The starting design was an 83-residue minibinder that lay with its second and third helices against the target, the copper-sensitive operon repressor from Actinomycetes.

Target sequence: MYLPQGSGPVTQLDPDAVRPSVLRLKRASGQLNAVIRMLEAGRECEDVITQIAAVSKAIDRAGYSIIAHGMRTCLLDDPTGESIDTQKLEKLFLSLS

Starting design: NEEKEEEDKALEKKAAKIIKEAEEILEKAKESGDEDVKMREGKKAFKMLLRALREAQEKGNKKAYRALKNALIKVLEEAFPLN

Predicted complex (target, then binder):
Amino acid sequence: MYLPQGSGPVTQLDPDAVRPSVLRLKRASGQLNAVIRMLEAGRECEDVITQIAAVSKAIDRAGYSIIAHGMRTCLLDDPTGESIDTQKLEKLFLSLS
Amino acid sequence: NEEKEEEDKALEKKAAKIIKEAEEILEKAKESGDEDVKMREGKKAFKMLLRALREAQEKGNKKAYRALKNALIKVLEEAFPLN
Repeated sequence: MYLPQGSGPVTQLDPDAVRPSVLRLKRASGQLNAVIRMLEAGRECEDVITQIAAVSKAIDRAGYSIIAHGMRTCLLDDPTGESIDTQKLEKLFLSLS
Repeated sequence: NEEKEEEDKALEKKAAKIIKEAEEILEKAKESGDEDVKMREGKKAFKMLLRALREAQEKGNKKAYRALKNALIKVLEEAFPLN
């Protein structure tokens, strides 16, 4: 039974696979900067809060897509299901809830 | 032994019920056409399946584990797509 240390499925994400999530995060970052400028300019509270909610949703969506991709990869790479740390997977998922 | 065999059968039945419930939850969410509903219900289905998967792993029930793993992969693909 071979289980190499430091080479588990949680060590590295494939940059090409997560590129759509990077794009979502880049857009959310731009939106957040816009919110900061709105606050500095004294824009109305309702306008600012609406944009904060949109940024929060974009970040959540990116996070769940990244976690789901990593989990799917781990589950597919372990056909016997004997090496997967299901407690760790649950902890990662719950960290965004 | 006989006690373990009965426990394994009960766990396999429980897993099948949980899989069916999770599939129904996700199917109804997909029918809504609402991305927020799909994400919320996908999280629910994922939590149900992952907790069951952990129990099957802890109890050493490979049949239940494989069925739950397949269902979990499907939920991850459908509820949280990269695109």

However plausible they seem, the structures and binding effects described here were computed, not measured.

The binder's F46, L72, I73, L76 and F80 covered a largely hydrophobic surface that included the target's Y64, A68, M71, L75 and F93. Charged pairs lay around it: binder D36 with target K57, binder R51 and R54 with target E90, binder K62 with target E82, and binder E77 with target R72. Each new design was made by mutating the current lead, meaning the best binder up to that point, and was compared with it.

The first mutation, K69R in helix 3, increased predicted affinity. The lysine had rested on target L75 and hydrogen-bonded to the target backbone at L75, D78 and P79, where a helix gives way to a loop. The arginine bonded to the backbone of target L75 and L76 and lay against both L75 and P79, while binder Y65 also came to rest on P79. Arginine's broad, flat tip can donate hydrogen bonds in several directions, which may suit the exposed carbonyls at a helix end. This design became the current lead.

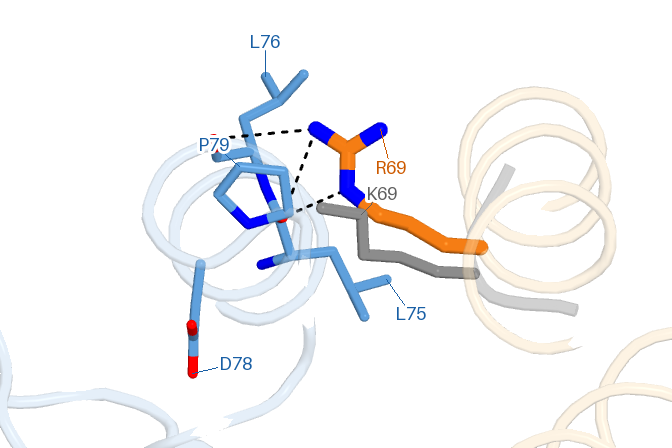
K69R beside target L75, L76, D78 and P79, with the old side chain in gray, the new one in orange and the target's residues in blue. Only one of the repeated predictions is pictured each time, with dashes for its possible hydrogen bonds; the discussion ignores those that don't recur across predictions.

M39H and K47L, made together in helix 2, raised predicted affinity. Like the methionine, H39 lay against target R61, but it also reached Y64 and hydrogen-bonded to D60. L47 kept the lysine's contact with target L94 and added F93. A polar ring plausibly suited the mixed charged and aromatic patch, and leucine the oily one, although their contributions could not be separated. Both mutations were carried forward.

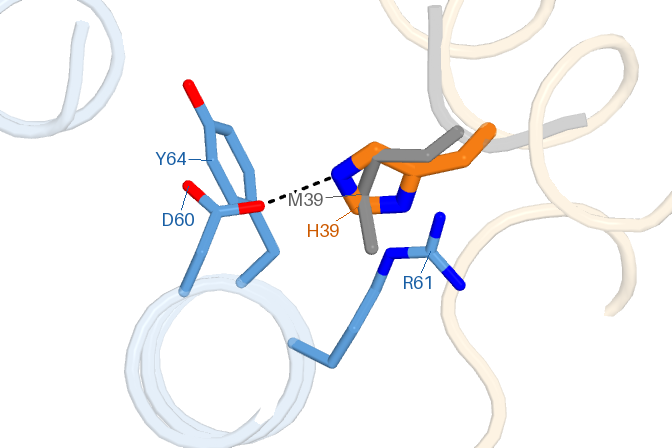
M39H with target D60, R61 and Y64.

With L53H in helix 2, predicted affinity decreased. The leucine had only grazed target L75 and T86, and the histidine grazed T86 alone. Nearby, binder R54 and Q57 lost their contacts with T86, and farther off, binder H39 lost its bond to target D60. The rigid, polar ring may have unsettled its neighbours without offering anything in return. The lead kept L53.

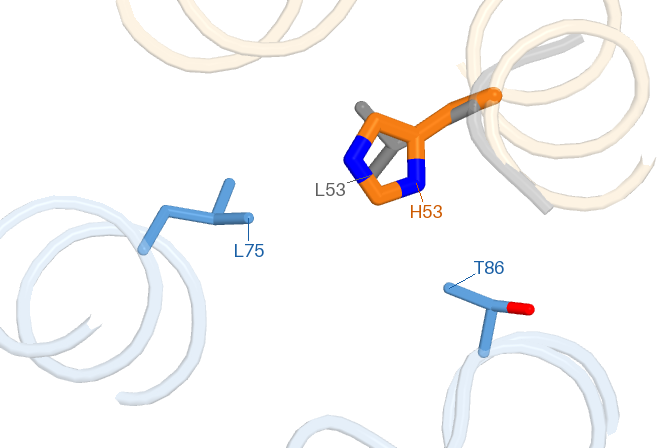
L53H near target L75 and T86.

Pairing L50K in helix 2 with R66P in helix 3 produced a large decrease in predicted affinity. L50 had nestled against target T86, L89 and E90, whereas the lysine kept only E90, with which it formed a salt bridge. Binder L47 also slipped off target F93. Position 66 had no lasting contact with the target in either form, but proline lacks the backbone hydrogen that helps hold a helix together. Lost packing, a distorted helix or both could have been responsible, and the pair was discarded.

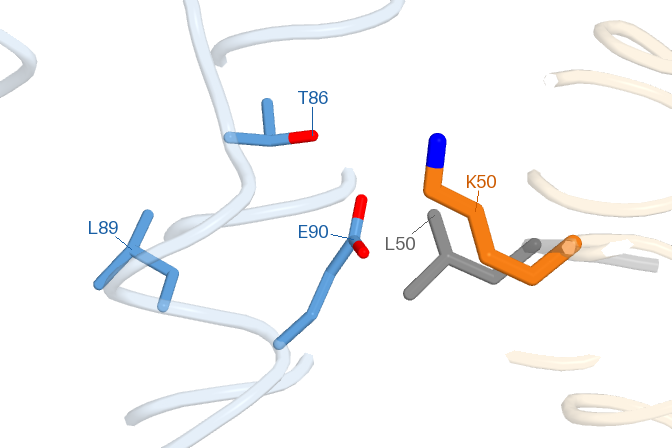
L50K with target T86, L89 and E90.

I73W, in helix 3, lowered predicted affinity sharply. Tryptophan touched the same target residues as isoleucine had: R72, L75 and L76. Other contacts shifted, however, and although new hydrogen bonds appeared elsewhere, binder R69 lost its bond to the backbone of target L75, and binder H39 its bond to target D60. The bulky ring probably could not fit without moving the binder. I73 stayed.

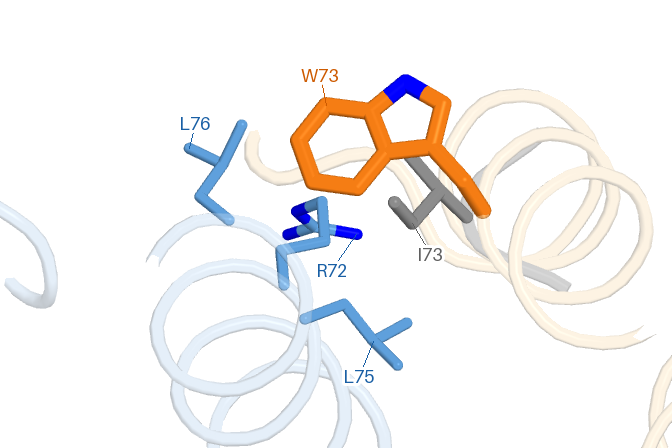
I73W with target R72, L75 and L76.

After E77A in helix 3, predicted affinity was essentially unchanged. Alanine still touched target R72 but could not form the glutamate's salt bridge, and binder I73 lost contact with that arginine. The bridge was apparently worth little, as often happens when water competes for both charges. The current lead was retained.

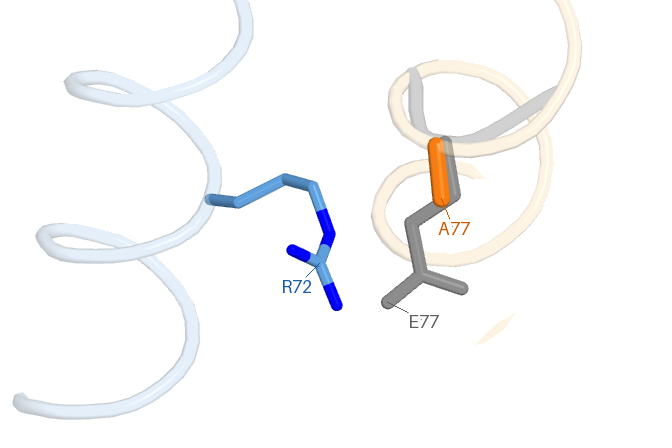
E77A beside target R72.

The next design combined E35D, L50I and K59L in helix 2 with E77A, and predicted affinity increased. E35 had scarcely reached target R61, while the shorter D35 formed a salt bridge with it, and binder H39 gained a hydrogen bond to the same arginine. I50 stayed against target L89 and E90 but left T86, which binder L53 now covered. Position 59 made no consistent contact before or after, and A77 again gave up the bridge to target R72. Better pairing around target R61 is a plausible explanation, though no single mutation could be credited. All four entered the current lead.

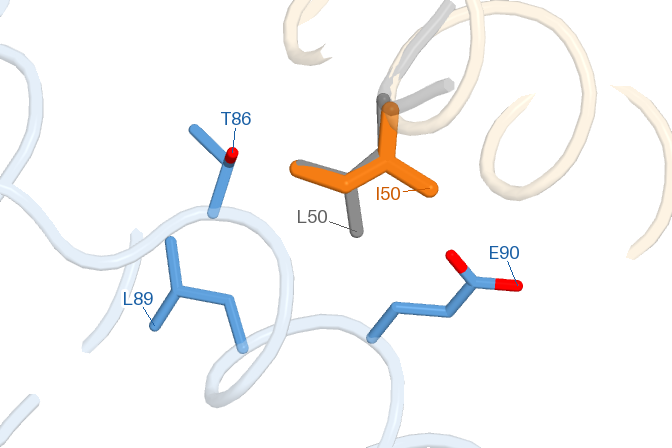
L50I with target T86, L89 and E90.

F46Y, in helix 2, decreased predicted affinity. The ring remained against target M71 and F93, and its new hydroxyl even hydrogen-bonded to the backbone of target L89, so the contacts alone did not explain the loss. One possibility is that stripping water from a hydroxyl in such oily surroundings cost more than the bond repaid. Phenylalanine was kept.

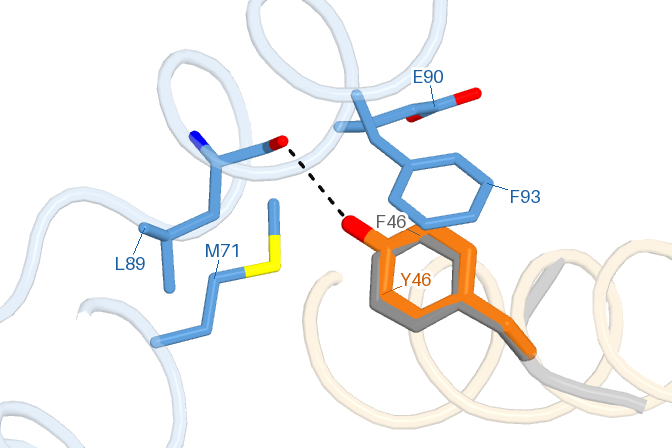
F46Y among target M71, L89, E90 and F93.

When D36L was introduced in helix 2, predicted affinity fell. The aspartate had formed salt bridges with target K57 and R61, whereas leucine found no stable partner. Binder H39 also lost its hydrogen bonds to target D60 and R61. A negative charge here seemed both to complement the basic patch and to support the neighbouring polar contacts. The mutation was not adopted.

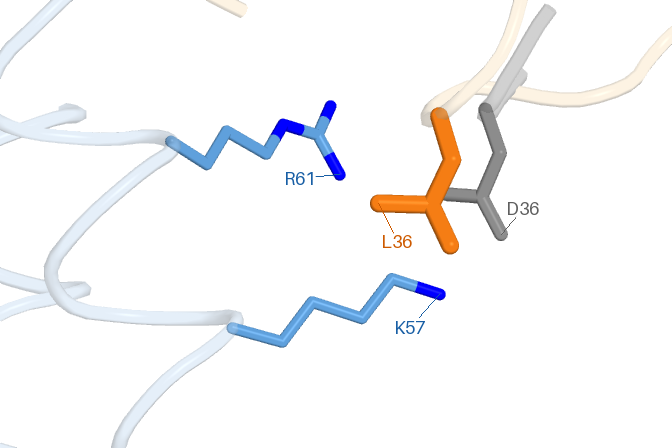
D36L near target K57 and R61.

R54S, also in helix 2, left predicted affinity about where it was. The arginine had stretched across target T86 and Q87 and paired with E90. Serine instead hydrogen-bonded to T86, and binder L47 regained a contact with target F93 that the current lead lacked. These gains may have offset the losses, especially as binder R51 still paired with target E90. The lead kept R54.

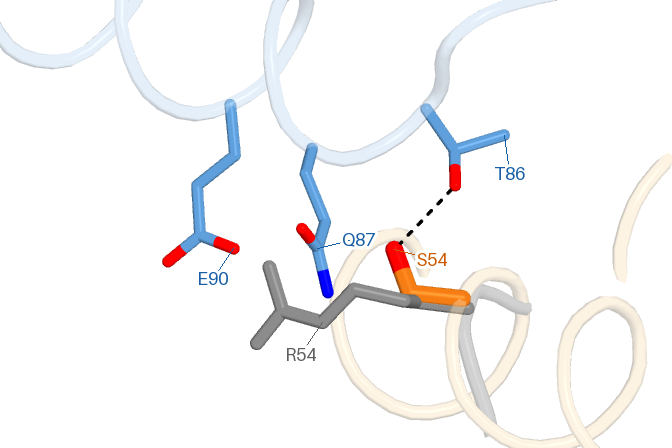
R54S with target T86, Q87 and E90.

A design carrying D35N, I50R and R54K in helix 2 and L76Y in helix 3 showed a steep decrease in predicted affinity. It could not be placed reliably on the target, so its contacts were unknown. In the lead, binder D35 had paired with target R61, binder I50 had rested on target L89 and E90, and binder L76 had fitted against target A68, M71 and R72. Removing one charge, putting another at a hydrophobic position and enlarging a central side chain could each have hurt. None of the four mutations was kept.

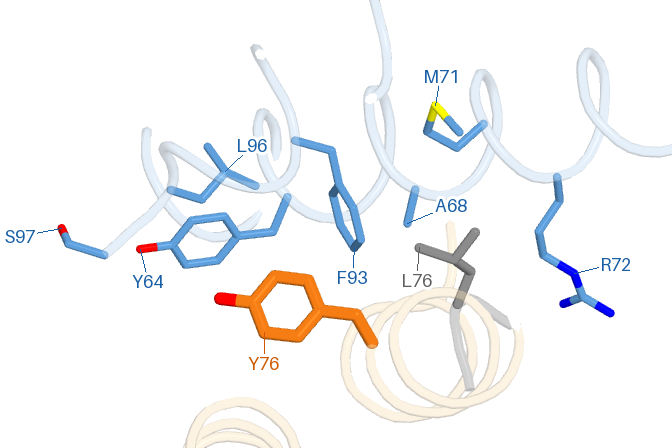
L76Y with target Y64, A68, M71, R72 and F93 among the residues drawn.

E3A made no appreciable difference to predicted affinity. This position lay in helix 1, away from the interface, and neither side chain engaged the target, so the current lead stood.

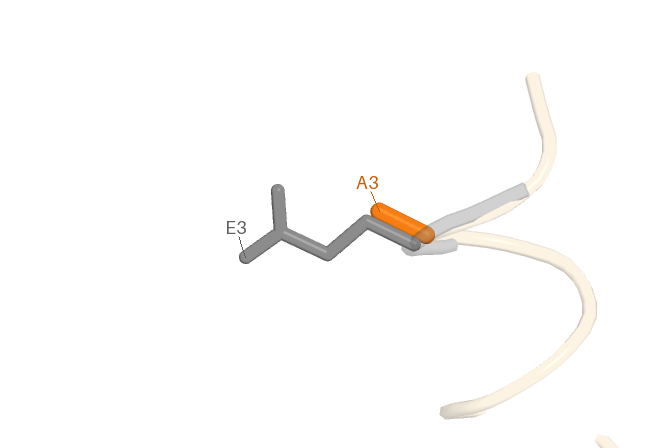
E3A, with no target residue near enough to be drawn.

Together, I50N in helix 2 and F80Y in the loop after helix 3 greatly reduced predicted affinity. Asparagine exchanged the packing on target L89 and E90 for a hydrogen bond to the backbone of T86. Y80 kept the phenylalanine's target partners, Y64, A68 and F93, but binder K43 came away from Y64. Both mutations added polarity to hydrophobic contacts, a likely cost that could not be assigned to either alone. The design was set aside.

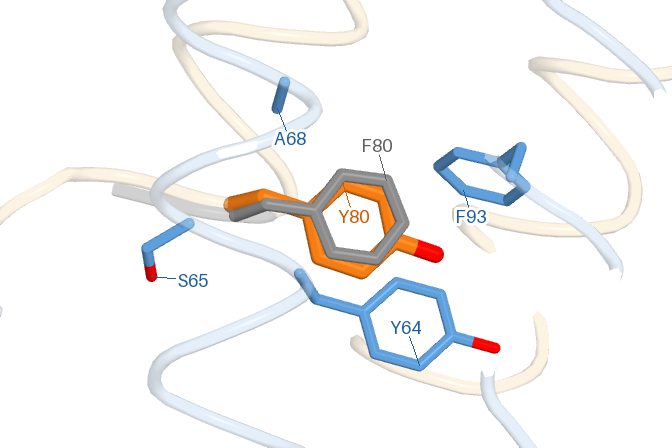
F80Y with target Y64, S65, A68 and F93.

For the combination of D36L and F46V in helix 2 with I73V and A77M in helix 3, predicted affinity decreased. L36 again had no partner, binder D35 and H39 lost their hold on target R61, and V46 reached target F93 but no longer M71. There were gains too, as V73 added target R72 and M77 added target A68. Since D36L had been unfavourable alone, the result said little about the other three mutations, and the lead was unchanged.

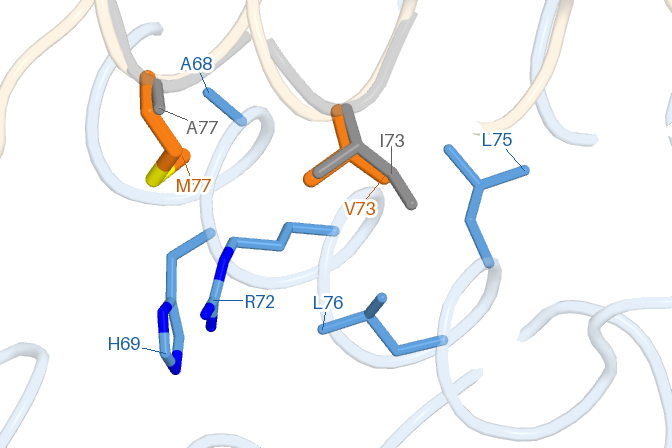
I73V and A77M with target A68, H69, R72, L75 and L76.

D36N with F46G, both in helix 2, brought predicted affinity down. Asparagine still reached target K57 and R61, but through hydrogen bonds in place of salt bridges. Glycine lost target M71 and only brushed F93, although binder I50 now touched both. The missing charge, the missing ring and glycine's tendency to loosen helices were all possible causes. Neither mutation was carried forward.

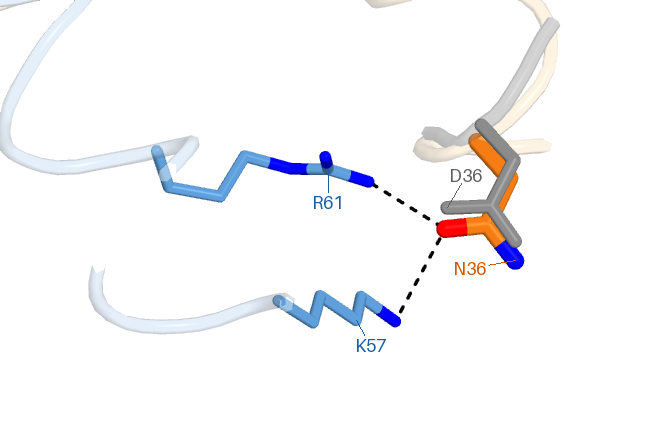
D36N beside target K57 and R61.

Making R69E and I73F in helix 3 led to a large drop in predicted affinity. Glutamate cannot donate hydrogen bonds to backbone carbonyls, and it lost the arginine's bonds to target L75 and L76, keeping only a faint contact with L75. F73 lay against target R72, L75 and L76, while binder L72 was drawn off L75. Negative charge probably suited this helix end poorly, and the ring may have crowded the site, as suspected for tryptophan. The lead retained R69 and I73.

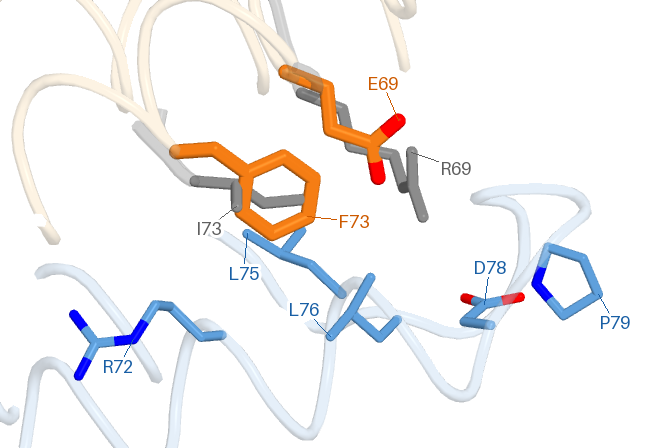
I73F and R69E with target R72, L75, L76, D78 and P79.

With K43W in helix 2 and L72I in helix 3, predicted affinity decreased greatly. The lysine had lain along target Y64 and F93, but tryptophan touched only F93, and binder H39 lost its hydrogen bonds to target D60 and R61 and its contact with Y64. I72 still met target L75. The disruption thus pointed toward the bulk of W43, though neither mutation was tested alone, and both were dropped.

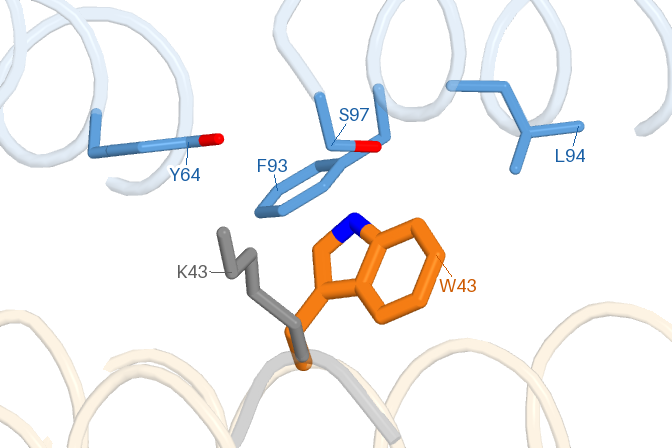
K43W with target Y64, F93, L94 and S97.

The best design overall carried E35D, M39H, K47L, L50I, K59L, K69R and E77A. Its predicted affinity was far higher than that of the starting design, and its interface was modelled with confidence.

Final design: NEEKEEEDKALEKKAAKIIKEAEEILEKAKESGDDDVKHREGKKAFLMLIRALREAQELGNKKAYRALRNALIKVLAEAFPLN

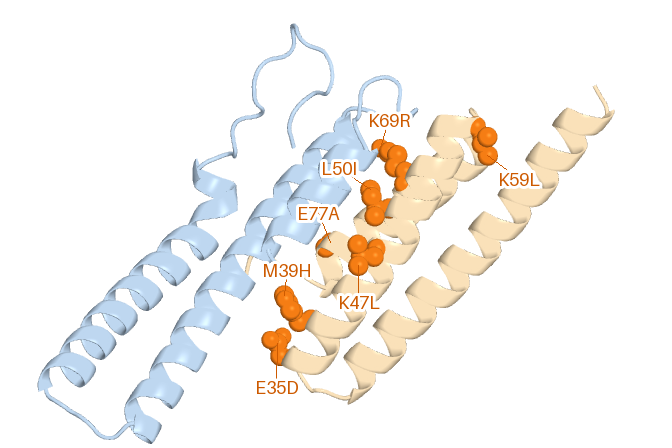
The final complex, with the target in pale blue, the binder in pale orange and the side chains that differ from the start as orange spheres.

For this target, the predictions favoured a hydrophobic centre: phenylalanines at binder positions 46 and 80 and aliphatic side chains at 47, 50, 72, 73 and 76, covering the target's Y64, A68, M71, L75, L89, F93 and L94. On one flank they favoured binder D35, D36 and H39 facing the target's K57, D60 and R61, with the slender K43 alongside. On the other they favoured binder R69, donating hydrogen bonds to the target backbone at L75 and L76. Single mutations supported binder D36, F46, L53, R69 and I73 most directly, whereas the salt bridges from binder positions 54 and 77 appeared dispensable. The changes to avoid were a hydroxyl at binder position 46, histidine at 53, a large ring at 73 and loss of the acid at 36. Less certainly, because they came only in combinations, the predictions also disfavoured polar or charged residues at 50, an acid at 69, tryptophan at 43, tyrosine at 76 or 80, and proline or glycine within the binding helices.